Mutations in an antibody Fv designed against a DUF1949 domain-containing protein

The target was a DUF1949 domain-containing protein from Nocardioides.

Target sequence (residues written without a prefix): MRAALEAAGTRERRLLREVGLEVEHAEAGRVEGELRSRGVELLDVQWGASVHLVLGVAPSDDAATRALLAEVTAGAAEPVALGERWVDVGGVAGA

Starting Fv (heavy chain H:, light chain L:, each numbered sequentially): VH: QVQLVQSGAEVKKPGSSVKVSCKASGYTLTFSGFNWVRQAPGQGLEWIGQILRNFGILNYNAKFQGRVTITVDKSTTTAYMELSSLRSEDTAVYFCAGYIYLRSRRKSEYWGQGTTVTVSS VL: DIQMTQSPSSLSASVGDRVTITCKASQDVIEYLAWYQQKPGKAPKFLIYYADILEWGVPDRFSGSGSGTDFTLTISSLQPEDFATYFCQQYFSVPLTFGQGTKLEIK

Predicted starting complex, target first:
Amino acid sequence: MRAALEAAGTRERRLLREVGLEVEHAEAGRVEGELRSRGVELLDVQWGASVHLVLGVAPSDDAATRALLAEVTAGAAEPVALGERWVDVGGVAGA
Amino acid sequence: QVQLVQSGAEVKKPGSSVKVSCKASGYTLTFSGFNWVRQAPGQGLEWIGQILRNFGILNYNAKFQGRVTITVDKSTTTAYMELSSLRSEDTAVYFCAGYIYLRSRRKSEYWGQGTTVTVSS
Amino acid sequence: DIQMTQSPSSLSASVGDRVTITCKASQDVIEYLAWYQQKPGKAPKFLIYYADILEWGVPDRFSGSGSGTDFTLTISSLQPEDFATYFCQQYFSVPLTFGQGTKLEIK
């Protein structure tokens, strides 16, 4: 009963960690492009005195993402944990 | 359509303060940040400051440092700008502008209708 | 602070004309340049960002170009609704700064 109800009523959700990365304006286009080409989910870009990127990182990808950030920024990356959010996996295409 | 709705016009005496609000009309959009801009009569546009939502970063134009406070109430999606120690040269229309980042480097930017602040003796 | 200087300060043109407005930054702003349209009594309307990307719903007669310090807004065939004041704005560094504006009037 419980297993069947849980399977029948669940919607897929995944946890994303929000990771902030501050980059200079001159580097932001390159860094953003490289992260996107490697499949990193970019949740937000904020323009201030520098450019602040907000990445969505699944917990299982945390170590790989840290390695990628170090690579893309030539070791200068100082990523900051900004929080977490649960996101719904995209809707099922209608039948 | 998404609109930012600002509080109404105000007439103030020198030395007083004004607090202008800016709220998304009928929608719960998550704005990436807010900029505040003013325009004195017959003049161009002057940036006052900004708040970056996800980082909580505040940047103020040095011209207003010490007189301006920018905040956001996330529960109501309302931005505020408070300007103190008002002078006659602070007479202007005050605008808020909120933006949303969209994937593929796209940006959407929404402006409030403006709030006229008149500072007179 | 980065100064933004527009040319011309005002311009008279007829419907159908091609119009060019320039914007010069006092320092390199790369492509962090936006254009706005403002009609009397209204808030500025966001037109272009990253120097050449049109905001959704902006007619394709508007285009932007340039990088570094020299930028151009072009209206390829002027329409009656295009008579307004146009501002460039850099967002490379704080304080964010606007050009002084270019008033486009009907001839």

All structures and binding outcomes described here were computed, not measured.

Trial 1 introduced H:Y101R and H:S104G into CDR-H3, and predicted binding deteriorated sharply. H:Y101 had hydrogen-bonded to the target's R36 and lain against strand residues L43, D44 and V45, whereas H:S104 only grazed R36. The variant could not be placed reliably. Exchanging an aromatic ring for a positive charge near R36 was a plausible cause, although the two mutations were not separated.

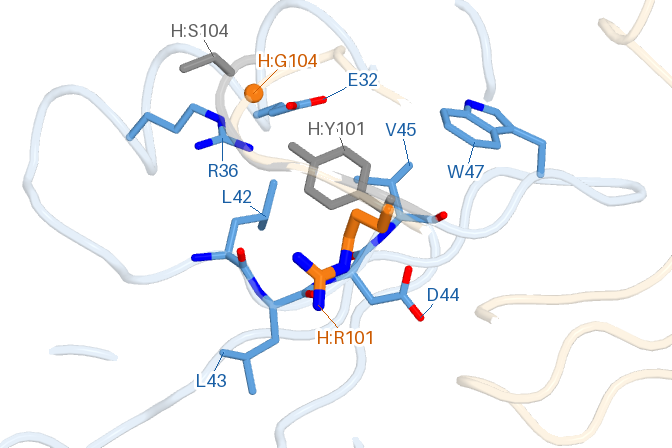
H:Y101R and H:S104G overlaid on the earlier pose near R36 and L42 to V45, with old side chains gray, new ones orange and target residues blue. In every panel, a dashed line is a polar contact in that particular model; a bond that most other predictions lack is treated as absent in the text.

Trial 2 combined H:F31R in CDR-H1 with H:K107L in CDR-H3 and was a predicted gain for binding. H:F31 had made no stable contact, but the arginine formed a salt bridge with E18 and a backbone hydrogen bond to Q46. The leucine kept the lysine's contact with W47, offering that ring an uncharged, nonpolar partner. Hydrogen bonds also appeared from the H:R53 backbone to Q46 and from H:Y99 to the V45 backbone. Either mutation could have been responsible, and both were carried forward.

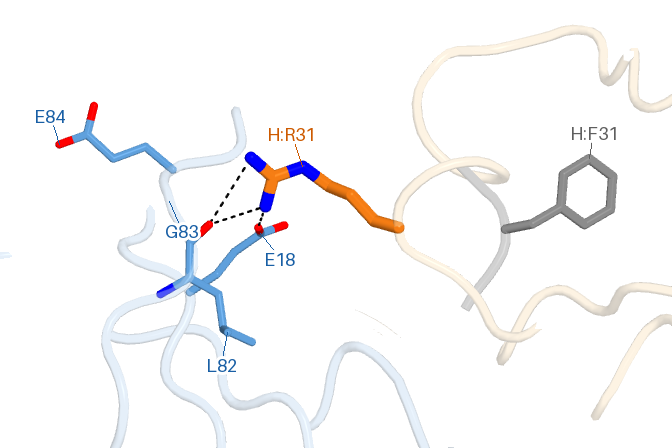
H:F31R near E18 and L82 to E84, with the old binder overlaid on the new pose.

In trial 3, H:L52I in CDR-H2 was predicted to leave a much poorer binder than the best design so far. The leucine had contacted both Q46 and H52 of the target, but the isoleucine reached only Q46. Branching closer to the backbone may have altered the fit in this setting, though that small difference did not fully explain so large a loss.

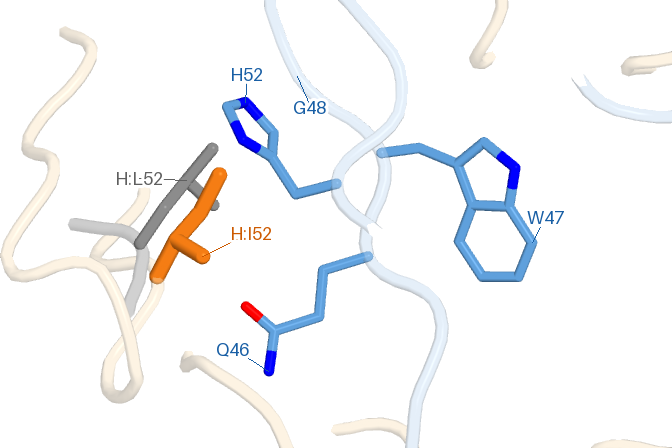
H:L52I beside Q46, W47, G48 and H52.

The trial 4 variant, carrying H:G33R, H:N54S and H:Y101L, behaved computationally as a severely compromised binder. H:G33 in CDR-H1 had been marginally in contact with Q46, and H:N54 in CDR-H2 with L82, while H:Y101 had covered L42 to V45. No dependable complex emerged. Crowding by the arginine and loss of the tyrosine ring were both possible causes.

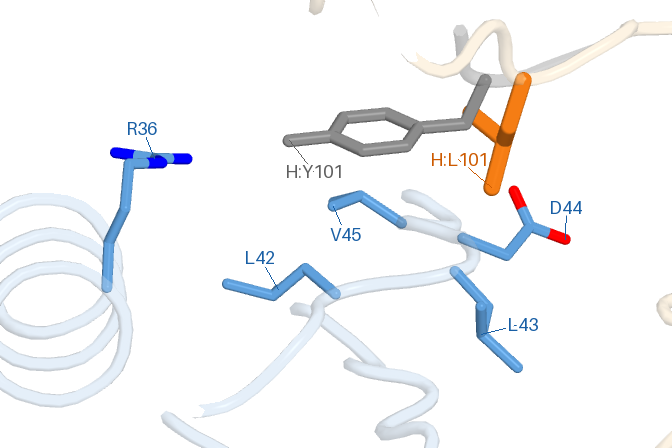
H:Y101L overlaid on the earlier pose beside R36 and L42 to V45.

In trial 5, L:Y32G in CDR-L1 caused predicted binding to deteriorate greatly. The tyrosine had hydrogen-bonded to the backbone of H25, in a target helix, and rested against both H25 and W47. Glycine has no side chain to do either, and the binding orientation became uncertain. This single mutation suggested that the ring bridging helix and strand was a major anchor.

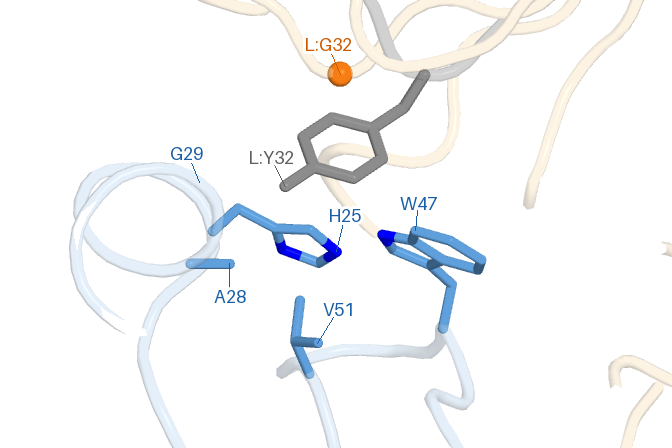
L:Y32G near H25, A28, G29, W47 and V51.

Trial 6, comprising H:N54I, H:N59P and H:R105K, was a large predicted loss for binding. The original residues had only brushed the target, H:N54 at L82, H:N59 at G48 and A49, and H:R105 at E32 and R36. These slight contacts did not explain why the variant lacked a reliable pose. Proline, which restricts the backbone and removes its amide hydrogen, might have distorted CDR-H2.

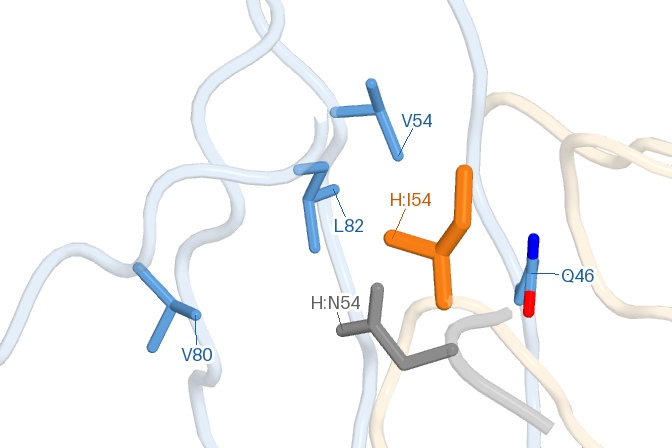
H:N54I overlaid on the earlier pose near Q46, V54, V80 and L82.

In trial 7, H:Y99H in CDR-H3 was predicted to yield a better binder than the best design so far. The tyrosine had hydrogen-bonded to the V45 backbone and contacted V45, Q46 and W47. Histidine preserved that bond and the packing against Q46 and W47, and added a hydrogen bond to D44. A smaller ring with two nitrogens apparently suited this polar stretch of strand. The mutation was retained.

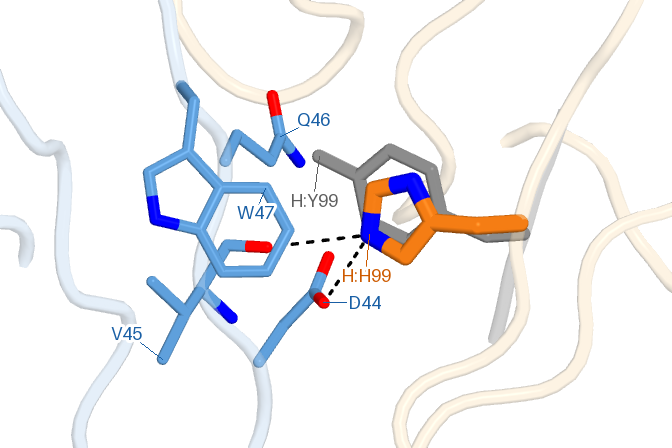
H:Y99H alongside D44, V45, Q46 and W47.

The trial 8 variant, with H:L52K and H:F55R in CDR-H2, was modelled as a badly compromised binder. H:L52 had lain against Q46 and H52, and H:F55 had spanned G20, Q46, H52, V54 and L82. No credible pose was obtained. Placing flexible, charged side chains on this largely nonpolar face of the target's strands probably cost both packing and hydration.

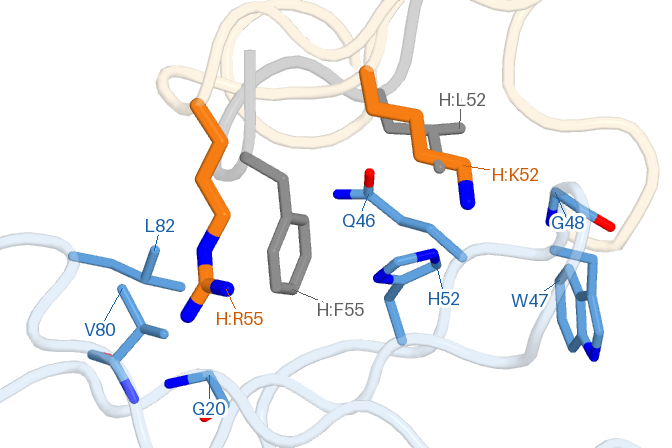
H:F55R and H:L52K overlaid on the earlier pose near G20, Q46, H52 and L82.

After L:L96F in CDR-L3 in trial 9, predicted binding remained comparable. The leucine had made no persistent contact, whereas the larger phenylalanine reached W47 and G48. A salt bridge also appeared between H:R105 and E32. The ring was evidently accommodated, but the added contacts brought no clear benefit and the mutation was not adopted at this point.

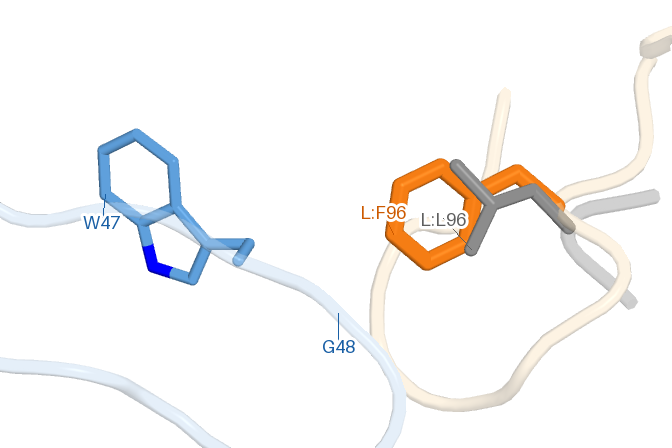
L:L96F beside W47 and G48.

Trial 10 joined H:Q50T, H:N54M and H:L102S and was a heavy predicted loss for binding. In CDR-H2, the shorter threonine lost the hydrogen bond from H:Q50 to the W47 backbone. The methionine traded the bond between H:N54 and Q46 for packing against E18, V54 and L82. Position H:102 in CDR-H3 had no lasting contact with either side chain, and H:H99 lost its bond to D44. The new packing seemingly could not replace the polar contacts, but no single mutation could be blamed.

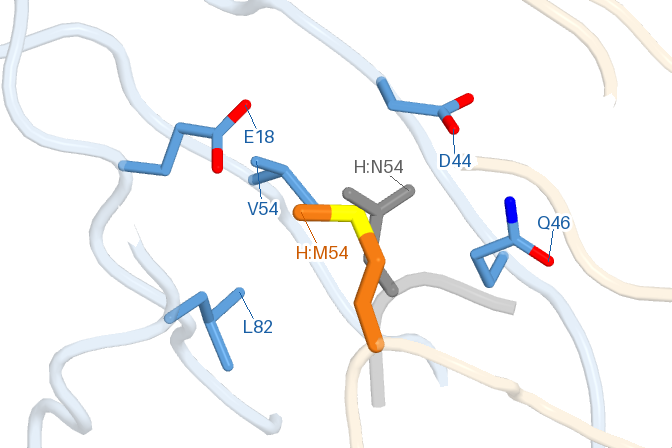
H:N54M among E18, D44, Q46, V54 and L82.

Trial 11 revisited H:L52I, now with H:H99 present, and was predicted to leave the best design so far essentially unchanged as a binder. This time the isoleucine kept contact with both Q46 and H52. Q46 gained hydrogen bonds from H:H99 and the H:G33 backbone but lost its bond to the H:R31 backbone. H:H99 also released D44, and L:Y32 lost contact with V51. The contrast with trial 3 suggested that the effect depended on the surrounding residues. The mutation was not kept.

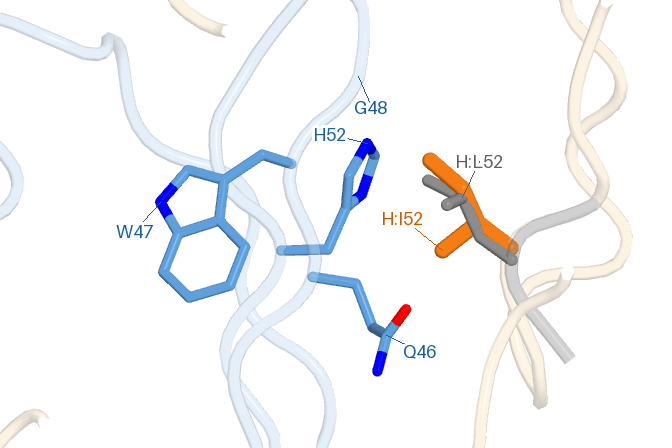
H:L52I near Q46, W47, G48 and H52.

In trial 12, variant H:G33S behaved in the model as a binder equivalent to the best design so far. The serine packed against Q46, which the glycine had scarcely reached, while H:H99 stopped packing there. A small side chain appeared to fit, but merely exchanged one contact for another, and the glycine stayed.

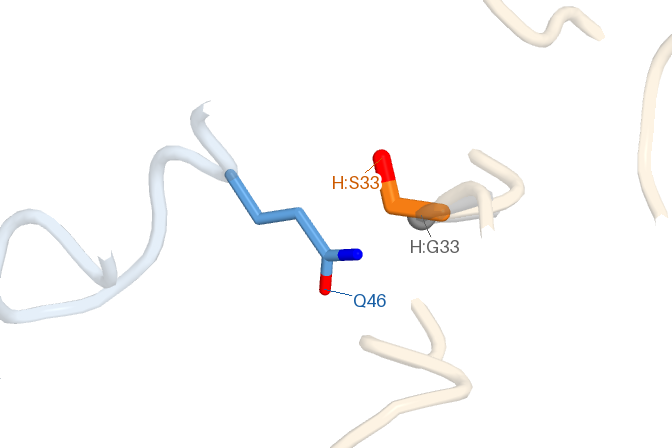
H:G33S next to Q46.

With H:S32N and H:Y101V in trial 13, predicted binding deteriorated. Position H:32 in CDR-H1 touched D44 and Q46 only lightly with either side chain. The valine, however, contacted just D44, giving up the tyrosine's hydrogen bond to R36 and its coverage of L42, L43 and V45. This pointed to the missing ring and hydroxyl as the likelier cause, consistent with the other replacements of H:Y101, although none was tested alone.

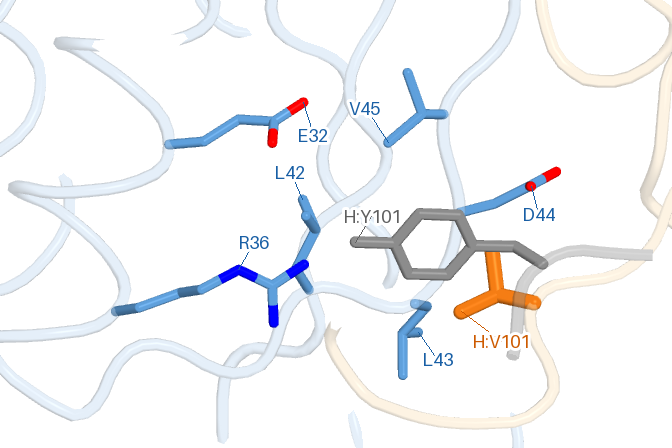
H:Y101V near E32, R36 and L42 to V45.

Trial 14 combined H:R31P, H:L52I and L:L96F and was a predicted gain for binding. In the preceding model, H:R31 had formed a backbone hydrogen bond to Q46 but lay against the like-charged R85. Proline made no stable contact and removed that potential repulsion. The isoleucine maintained contact with Q46 and H52, and the phenylalanine again reached W47 and G48. H:S32 gained hydrogen bonds to D44 and Q46, and H:I57 packed against H52, while H:H99 lost its bond to D44. Because H:L52I and L:L96F had each been neutral on this background, the proline may have contributed, perhaps by positioning H:S32, but it was never isolated. All three were carried forward.

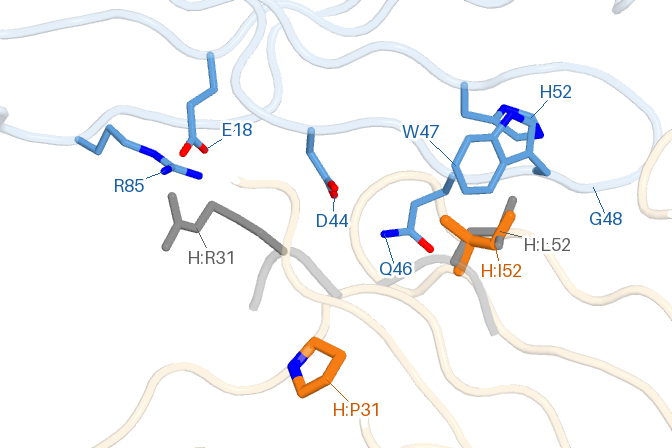
H:L52I and H:R31P with E18, D44, Q46, H52 and R85.

In trial 15, H:Q50M was predicted to give a poorer binder than the best design so far. Methionine packed against G48 but could not reproduce the glutamine's hydrogen bond to the W47 backbone. A new bond from H:N59 to the A49 backbone did not compensate. Together with the threonine in trial 10, this suggested that the position needed both reach and a polar tip.

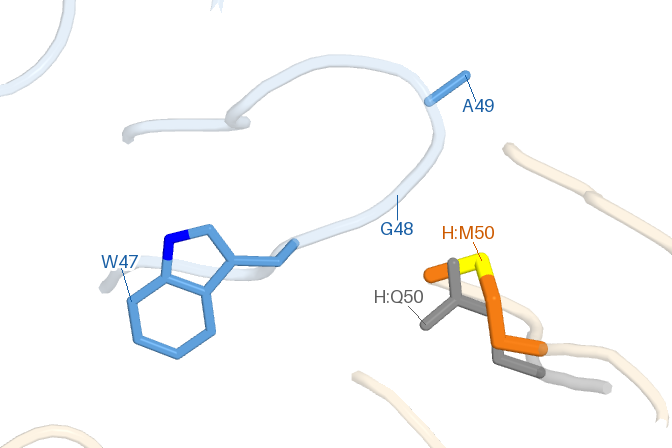
H:Q50M beside W47, G48 and A49.

The trial 16 variant, carrying H:F55L, H:S104T and L:Y91G, was modelled as a strongly compromised binder. H:F55 had covered G20, H52, V54 and L82. L:Y91 in CDR-L3 had packed against W47 and bonded to H25 through its backbone, while H:S104 had no regular contact. The complex could not be modelled with confidence, plausibly because two aromatic contacts were removed at once.

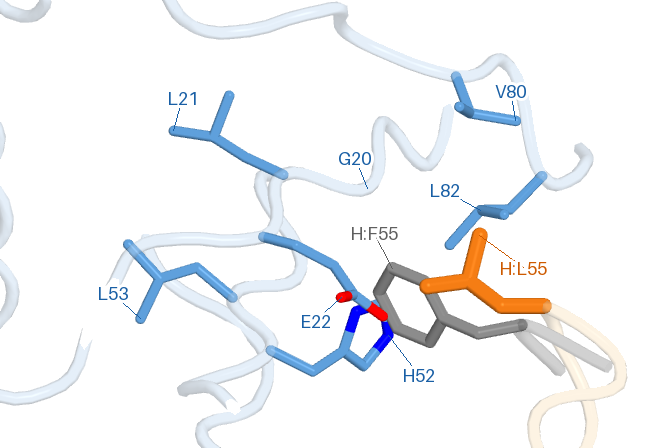
H:F55L overlaid near G20, H52, V80 and L82.

The best design overall came from trial 14 and differed from the start by H:F31P, H:L52I, H:Y99H, H:K107L and L:L96F. It was predicted to bind far better than the starting design, with a confidently modelled interface.

Final sequence: VH: QVQLVQSGAEVKKPGSSVKVSCKASGYTLTPSGFNWVRQAPGQGLEWIGQIIRNFGILNYNAKFQGRVTITVDKSTTTAYMELSSLRSEDTAVYFCAGHIYLRSRRLSEYWGQGTTVTVSS VL: DIQMTQSPSSLSASVGDRVTITCKASQDVIEYLAWYQQKPGKAPKFLIYYADILEWGVPDRFSGSGSGTDFTLTISSLQPEDFATYFCQQYFSVPFTFGQGTKLEIK

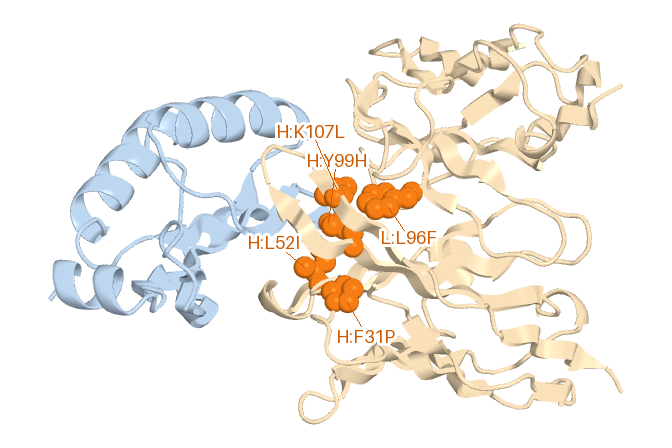
The final complex, with the target pale blue, the binder pale orange and side chains that differ from the start as orange spheres.

Overall, the predictions favored a binder that surrounded W47 with aromatic and nonpolar side chains and supplied hydrogen bonds along D44 to W47. L:Y32, L:Y50, L:Y91, L:F96 and H:L107 lay against W47, with the clearest evidence for L:Y32, which also engaged H25 alongside L:Y91 and L:F92. The strand's polar groups were matched by a small hydroxyl side chain at H:32, a long amide at H:50 and histidine at H:99. Tyrosine at H:101 linked L42 to V45 with R36. The patch formed by G20, H52, V54 and L82 was best served by phenylalanine at H:55, flanked by aliphatic residues at H:52 and H:57.

The predictions argued against removing the ring at L:32 or the amide at H:50. Less directly, since these mutations came in combinations, they disfavored replacing H:N54, H:F55, H:Y101 or L:Y91, and placing positive charge on the nonpolar patch or near R36 or R85. Added packing did not by itself improve predicted binding, and it did not make up for lost hydrogen bonds to the strand.